# Substitutions in a minibinder against a Clostridium single-stranded DNA-binding protein

The starting design is a helical minibinder of 74 residues that lays its second and third helices across strands and neighbouring loops of its target, a single-stranded DNA-binding protein from Clostridium. All structures and binding outcomes here come from computation, and none has been measured.

Target sequence: MNKIVLLGRLVRDPELRTVESSGKVYTKFTIAVKREYKSSDGERKSDFIPLIMWEKKAEIACEYLKKGDTITLSGRVITKNYEDNEGKRRYFIEVSVDEFRKINMNKKLEEKREV

Starting design: SMSLSEEIMDVLRKGGGSTTALFLIIVLMERQMLREEVAEAKAAGDKKKARETERELEAAENEIAKLRREIANQ

On binder helix 2, Leu22, Phe23 and Ile26 cover a strand surface that includes target Val5, Leu7 and Thr72, while Thr19 hydrogen-bonds to target Glu99. Further along, binder Glu36, Glu37 and Glu40 meet the target's basic Lys34, Lys38 and Arg44. Helix 3 adds salt bridges from Glu56 to target Arg9, and from Glu63 and Glu70 to target Arg101.

Each mutant carries one substitution in the binder and is compared with the incumbent, the best design up to that point.

## 1. Binder position 56

Histidine in place of Glu56, on helix 3, ranks far lower than the starting design. The glutamate forms a salt bridge with target Arg9, whereas the mutant cannot be placed reliably on the target. Histidine is shorter and mostly neutral, so losing the charge pair is a likely cause.

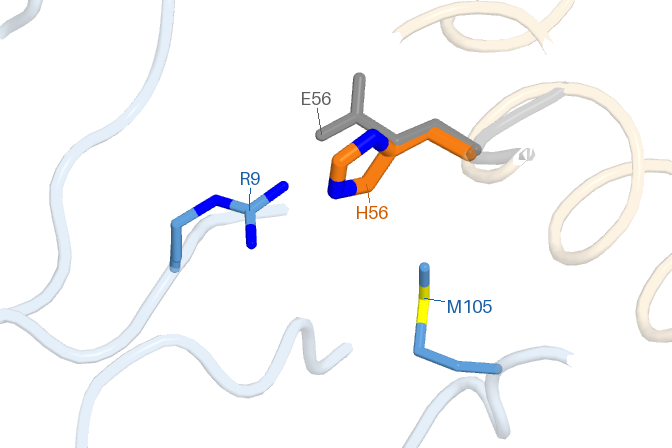
Histidine (orange) in place of Glu56 (gray), laid onto the earlier design's pose, with target Arg9 and Met105 in blue. Only one of the repeated predictions is pictured each time, with dashes for its possible hydrogen bonds; the text follows the consensus of the predictions, so the two can differ.

## 2. Binder position 32

Arginine in place of Gln32, on helix 2, is predicted to improve binding. The glutamine has no consistent partner, but arginine reaches the target's Glu36 and forms a salt bridge. Its length and positive charge plausibly suit this acidic loop residue. The mutant becomes the incumbent.

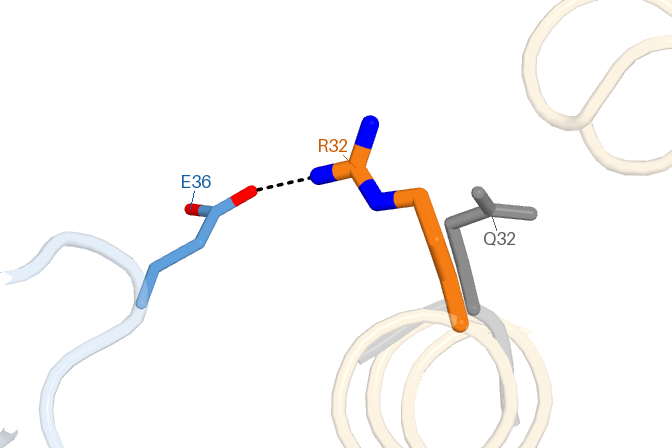
Arginine in place of Gln32, with target Glu36.

## 3. Binder position 55

Aspartate in place of Arg55, on helix 3, leaves the ranking about the same. Arginine grazes target Met105 and Leu109, and aspartate only Met105, against which binder Glu56 now also settles. These marginal contacts seem indifferent to charge, and Arg55 stays.

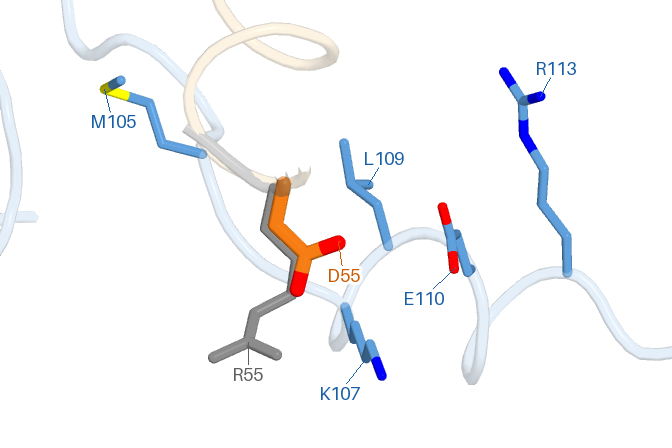
Aspartate in place of Arg55, with target Met105, Lys107, Leu109, Glu110 and Arg113.

## 4. Binder position 66

With leucine in place of Lys66, on helix 3, predicted binding hardly changes. Both side chains only brush target Arg101. Removing a positive charge near an arginine might relieve repulsion, but this contact is apparently too slight to matter. The incumbent stands.

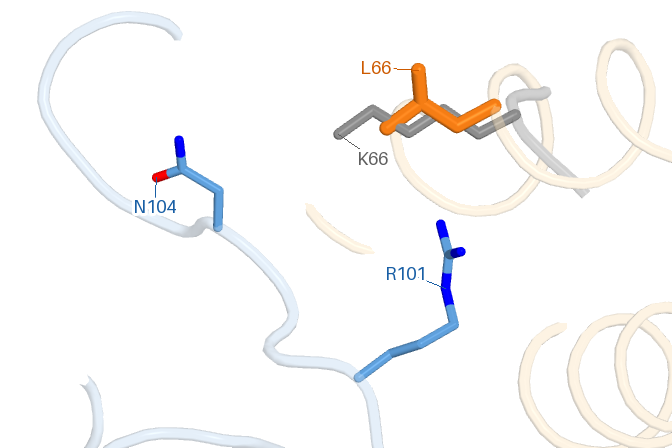
Leucine in place of Lys66, with target Arg101 and Asn104.

## 5. Binder position 27

Phenylalanine in place of Val27, on helix 2, is predicted to impair binding severely. Valine lies in light contact with target Leu7, Thr72 and Ile103, and the mutant has no dependable bound arrangement. The space there may be too small for a ring, which would keep the helix from seating on the strands.

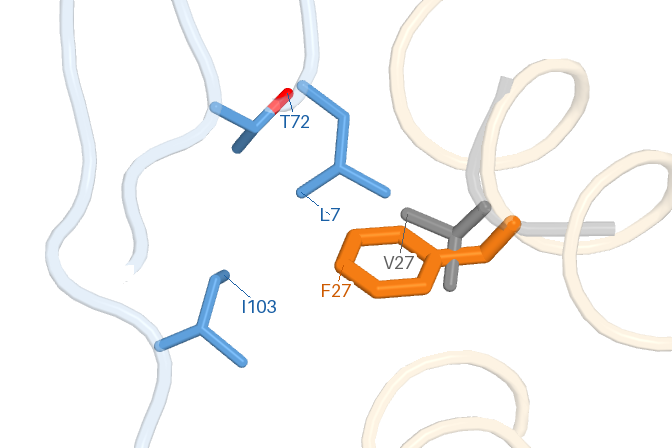
Phenylalanine in place of Val27, with target Leu7, Thr72 and Ile103.

## 6. Binder position 51

Methionine in place of Arg51, on helix 3, ranks about level with the incumbent and is not kept. Neither residue engages the target consistently, which probably explains why a nonpolar chain serves as well as a charged one.

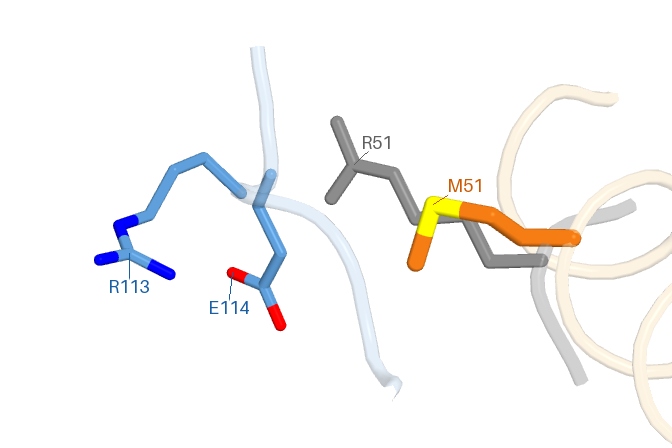
Methionine in place of Arg51, with target Arg113 and Glu114.

## 7. Binder position 30

Arginine in place of Glu30, on helix 2, is expected neither to help nor to hurt. Both residues rest against target Leu7, presumably through their aliphatic stems. Arginine also brings its positive charge near target Arg9, without an evident net penalty. The incumbent is unchanged.

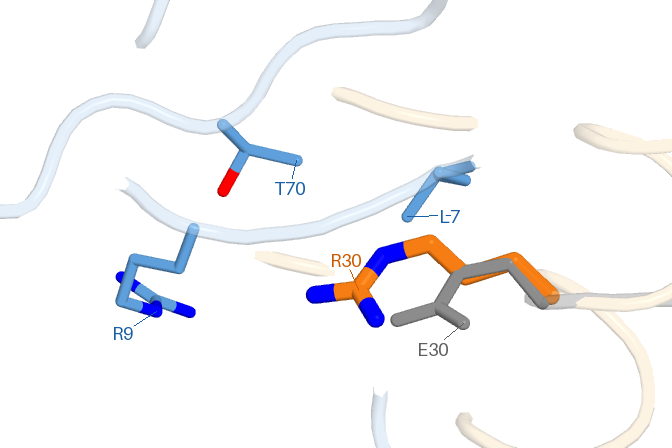
Arginine in place of Glu30, with target Leu7, Arg9 and Thr70.

## 8. Binder position 67

Alanine in place of Leu67, on helix 3, is expected to hurt binding. Leucine lies against target Arg101, which alanine scarcely reaches. The larger side chain may support that arginine where it pairs with binder Glu63 and Glu70. Leu67 is retained.

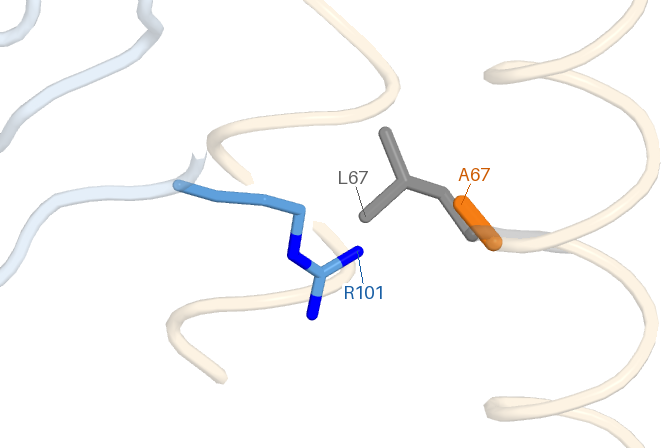
Alanine in place of Leu67, with target Arg101.

## 9. Binder position 30

Tyrosine in place of Glu30 ranks higher than the incumbent. Where glutamate meets only target Leu7, tyrosine also contacts target Thr70 and Ile103. The broad ring probably covers this largely nonpolar patch better than a flexible, charged chain can. The mutant, carrying Arg32 and Tyr30, becomes the incumbent.

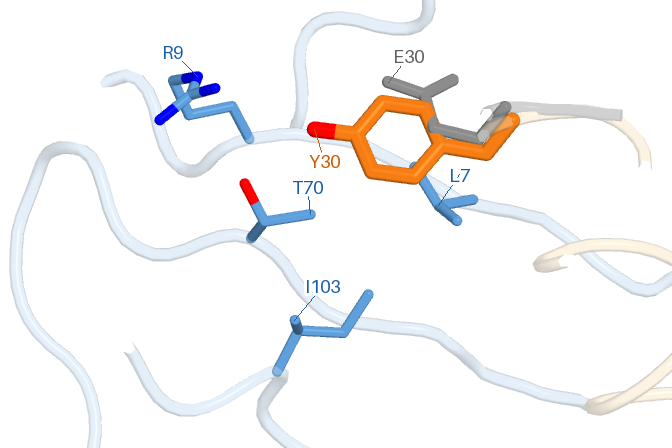
Tyrosine in place of Glu30, with target Leu7, Arg9, Thr70 and Ile103.

## 10. Binder position 58

Alanine in place of Glu58, on helix 3, makes little difference to predicted binding and is set aside. Neither residue holds a lasting contact with the target. Elsewhere, binder Lys49 comes near the similarly charged target Lys34, at no apparent cost.

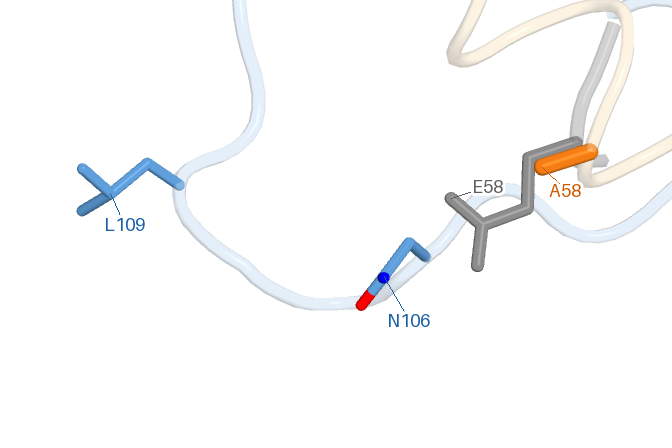
Alanine in place of Glu58, with target Asn106 and Leu109.

## 11. Binder position 66

Leucine in place of Lys66, now in the design carrying Tyr30, again ranks about even. Lysine skims target Arg101 and Asn104, and leucine only Arg101. The position appears peripheral in both backgrounds, and lysine remains.

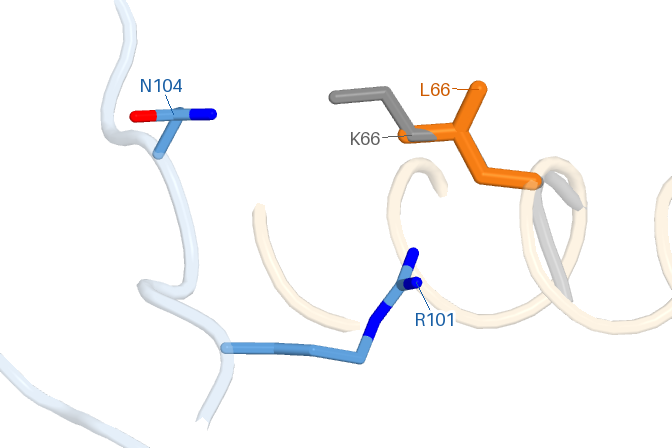
Leucine in place of Lys66, with target Arg101 and Asn104.

## 12. Binder position 55

With glutamate in place of Arg55, the ranking is essentially unmoved and the incumbent holds. Each residue makes only glancing contact with target Met105, whose uncharged side chain offers little reason to prefer either charge.

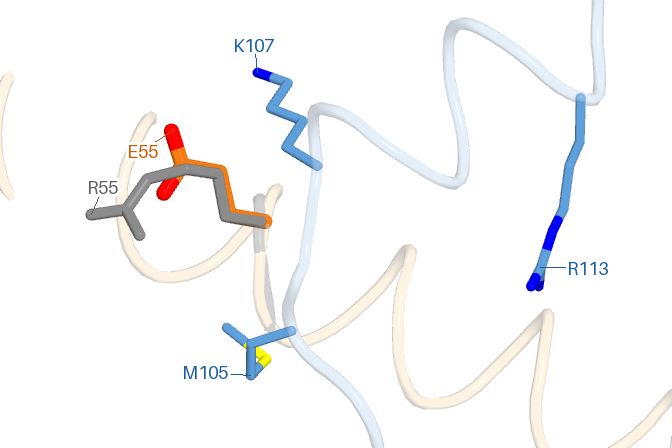
Glutamate in place of Arg55, with target Met105, Lys107 and Arg113.

## 13. Binder position 33

Tryptophan in place of Met33, on helix 2, is predicted to impair binding. Both side chains sit against target Lys34 and Arg44, but the mutant loses the salt bridge from binder Glu37 to target Lys34. The rigid indole may disturb a charged cluster that flexible methionine accommodates. Met33 is kept.

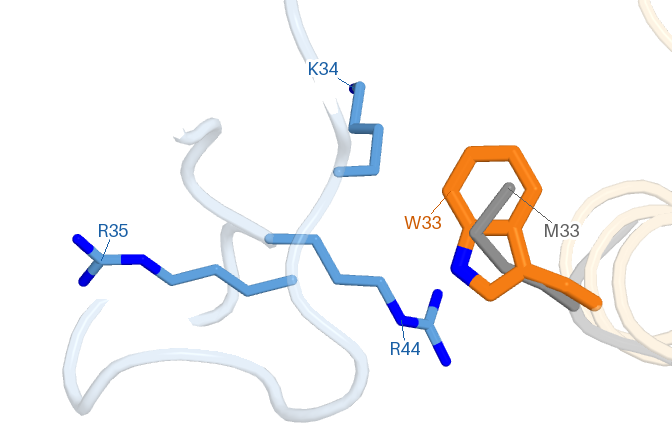
Tryptophan in place of Met33, with target Lys34, Arg35 and Arg44.

## 14. Binder position 50

Valine in place of Ala50, on helix 3, is predicted to be neutral and is not adopted. Neither residue has a stable target contact, so the added bulk seems to have nothing to cover. Binder Lys49 again approaches target Lys34 without a visible penalty.

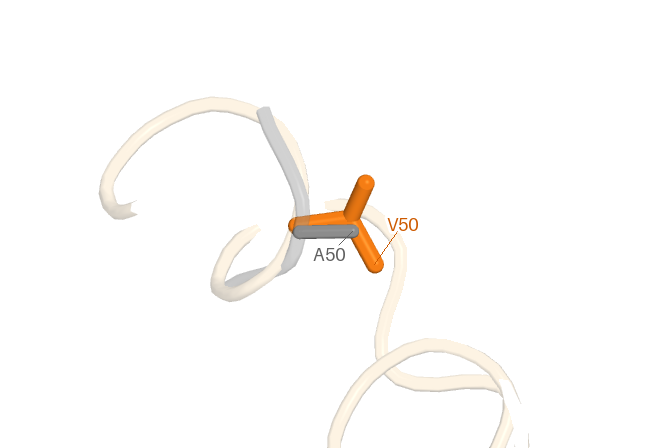
Valine in place of Ala50, with no target residue near enough to draw.

## 15. Binder position 70

Aspartate in place of Glu70, on helix 3, ranks alongside the incumbent. The salt bridge to target Arg101 survives the shortening, which suggests that either acid has enough reach. The design keeps glutamate.

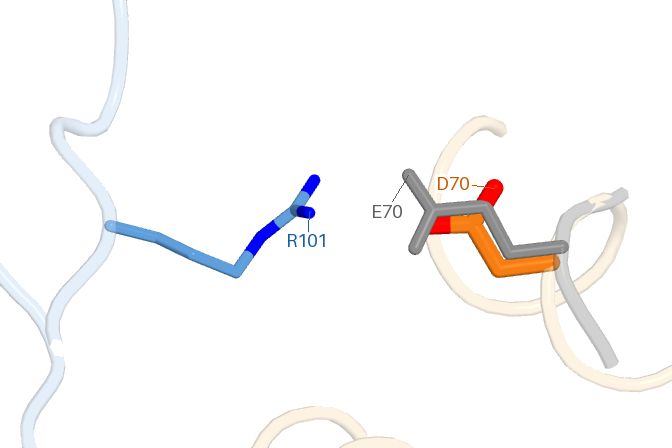
Aspartate in place of Glu70, with target Arg101.

## 16. Binder position 30

Tryptophan in place of Tyr30 leaves predicted binding much as it is. Both rings cover target Leu7, Thr70 and Ile103, consistent with a patch that suits aromatic residues. The mutant loses the hydrogen bond from binder Thr19 to target Glu99, with no clear net effect. Tyrosine is carried forward.

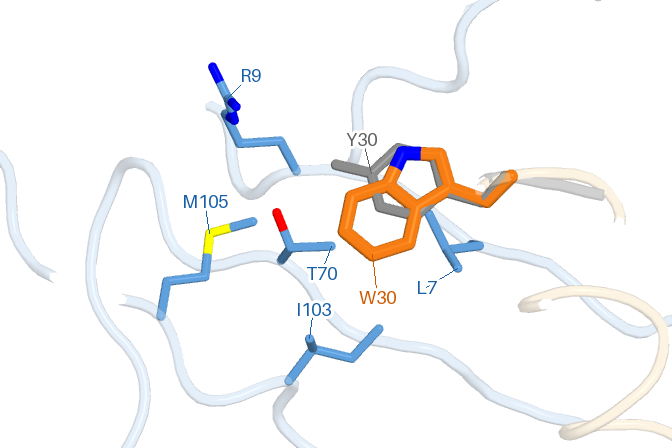
Tryptophan in place of Tyr30, with target Leu7, Arg9, Thr70, Ile103 and Met105.

## 17. Binder position 55

Aspartate in place of Arg55, this time alongside Tyr30, ranks about the same and is not retained. Either residue just reaches target Met105. The salt bridge from binder Arg32 to target Glu36, absent from the incumbent's model, reappears, suggesting that this pair forms only intermittently.

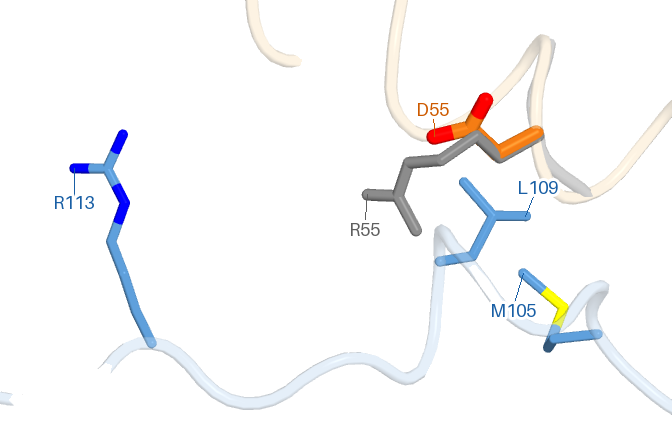
Aspartate in place of Arg55, with target Met105, Leu109 and Arg113.

## 18. Binder position 26

Valine in place of Ile26, on helix 2, is expected to have little effect. Isoleucine contacts target Val5, Leu6 and Leu7, and valine gives up only Leu6. The smaller branched side chain apparently preserves enough hydrophobic packing. Ile26 stays.

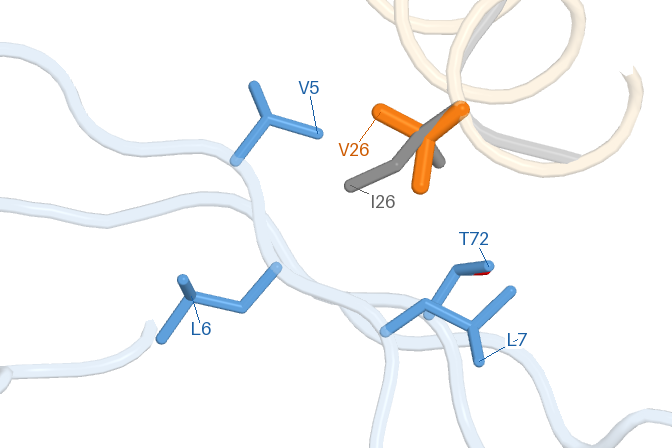
Valine in place of Ile26, with target Val5, Leu6, Leu7 and Thr72.

## 19. Binder position 63

Phenylalanine in place of Glu63, on helix 3, ranks roughly equal to the incumbent, which stands. Glutamate pairs with target Arg101 and leans on target Ile103. The ring forfeits the salt bridge but contacts target Thr72, Arg101 and Ile103, while binder Leu67 loses its packing against that arginine. The gains and losses may cancel.

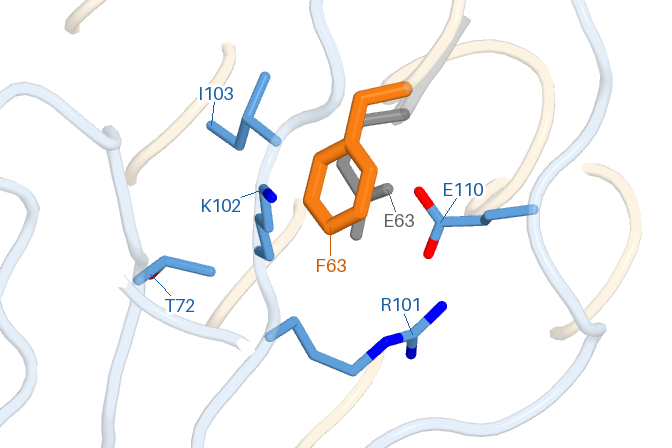
Phenylalanine in place of Glu63, with target Thr72, Arg101, Lys102, Ile103 and Glu110.

## The final design

The best design is mutant 9, with arginine in place of Gln32 and tyrosine in place of Glu30. It ranks far higher than the starting design, and its interface is predicted with confidence.

Final design: SMSLSEEIMDVLRKGGGSTTALFLIIVLMYRRMLREEVAEAKAAGDKKKARETERELEAAENEIAKLRREIANQ

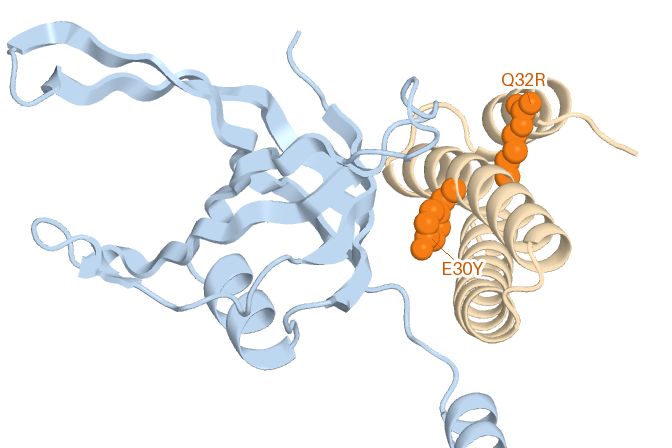
The whole final complex, with the target pale blue, the binder pale orange and the changed side chains, Tyr30 and Arg32, as orange spheres.

## What this target wants from a binder

The predictions favor a nonpolar helix face on the target's strands, bordered by acidic residues. Binder Leu22, Phe23 and Ile26 form that face, with Phe23 spanning target Val5, Thr72 to Ser74, Glu99 and Arg101. Of these, only position 26 is varied, and it accepts valine. At binder position 30, tyrosine or tryptophan is favored, extending the coverage from target Leu7 to Thr70 and Ile103.

Around this core, the predictions favor keeping binder Glu56 opposite target Arg9, and the flexible Met33 beside the acidic Glu36, Glu37 and Glu40, which face target Lys34, Lys38 and Arg44. Target Arg101 is met by binder Leu67, by either acid at position 70, and by glutamate or phenylalanine at position 63. Arginine is preferred to glutamine at binder position 32, although its salt bridge to target Glu36 is missing from the final model, leaving the reason uncertain.

The substitutions to avoid, by these predictions, are histidine at binder position 56, phenylalanine at 27, tryptophan at 33 and alanine at 67. An aromatic ring thus seems useful where it has open nonpolar surface to cover, and costly where it may crowd the helix or disturb a charge pair. The substitutions tried at the peripheral binder positions 50, 51, 55, 58 and 66 leave predicted binding about the same.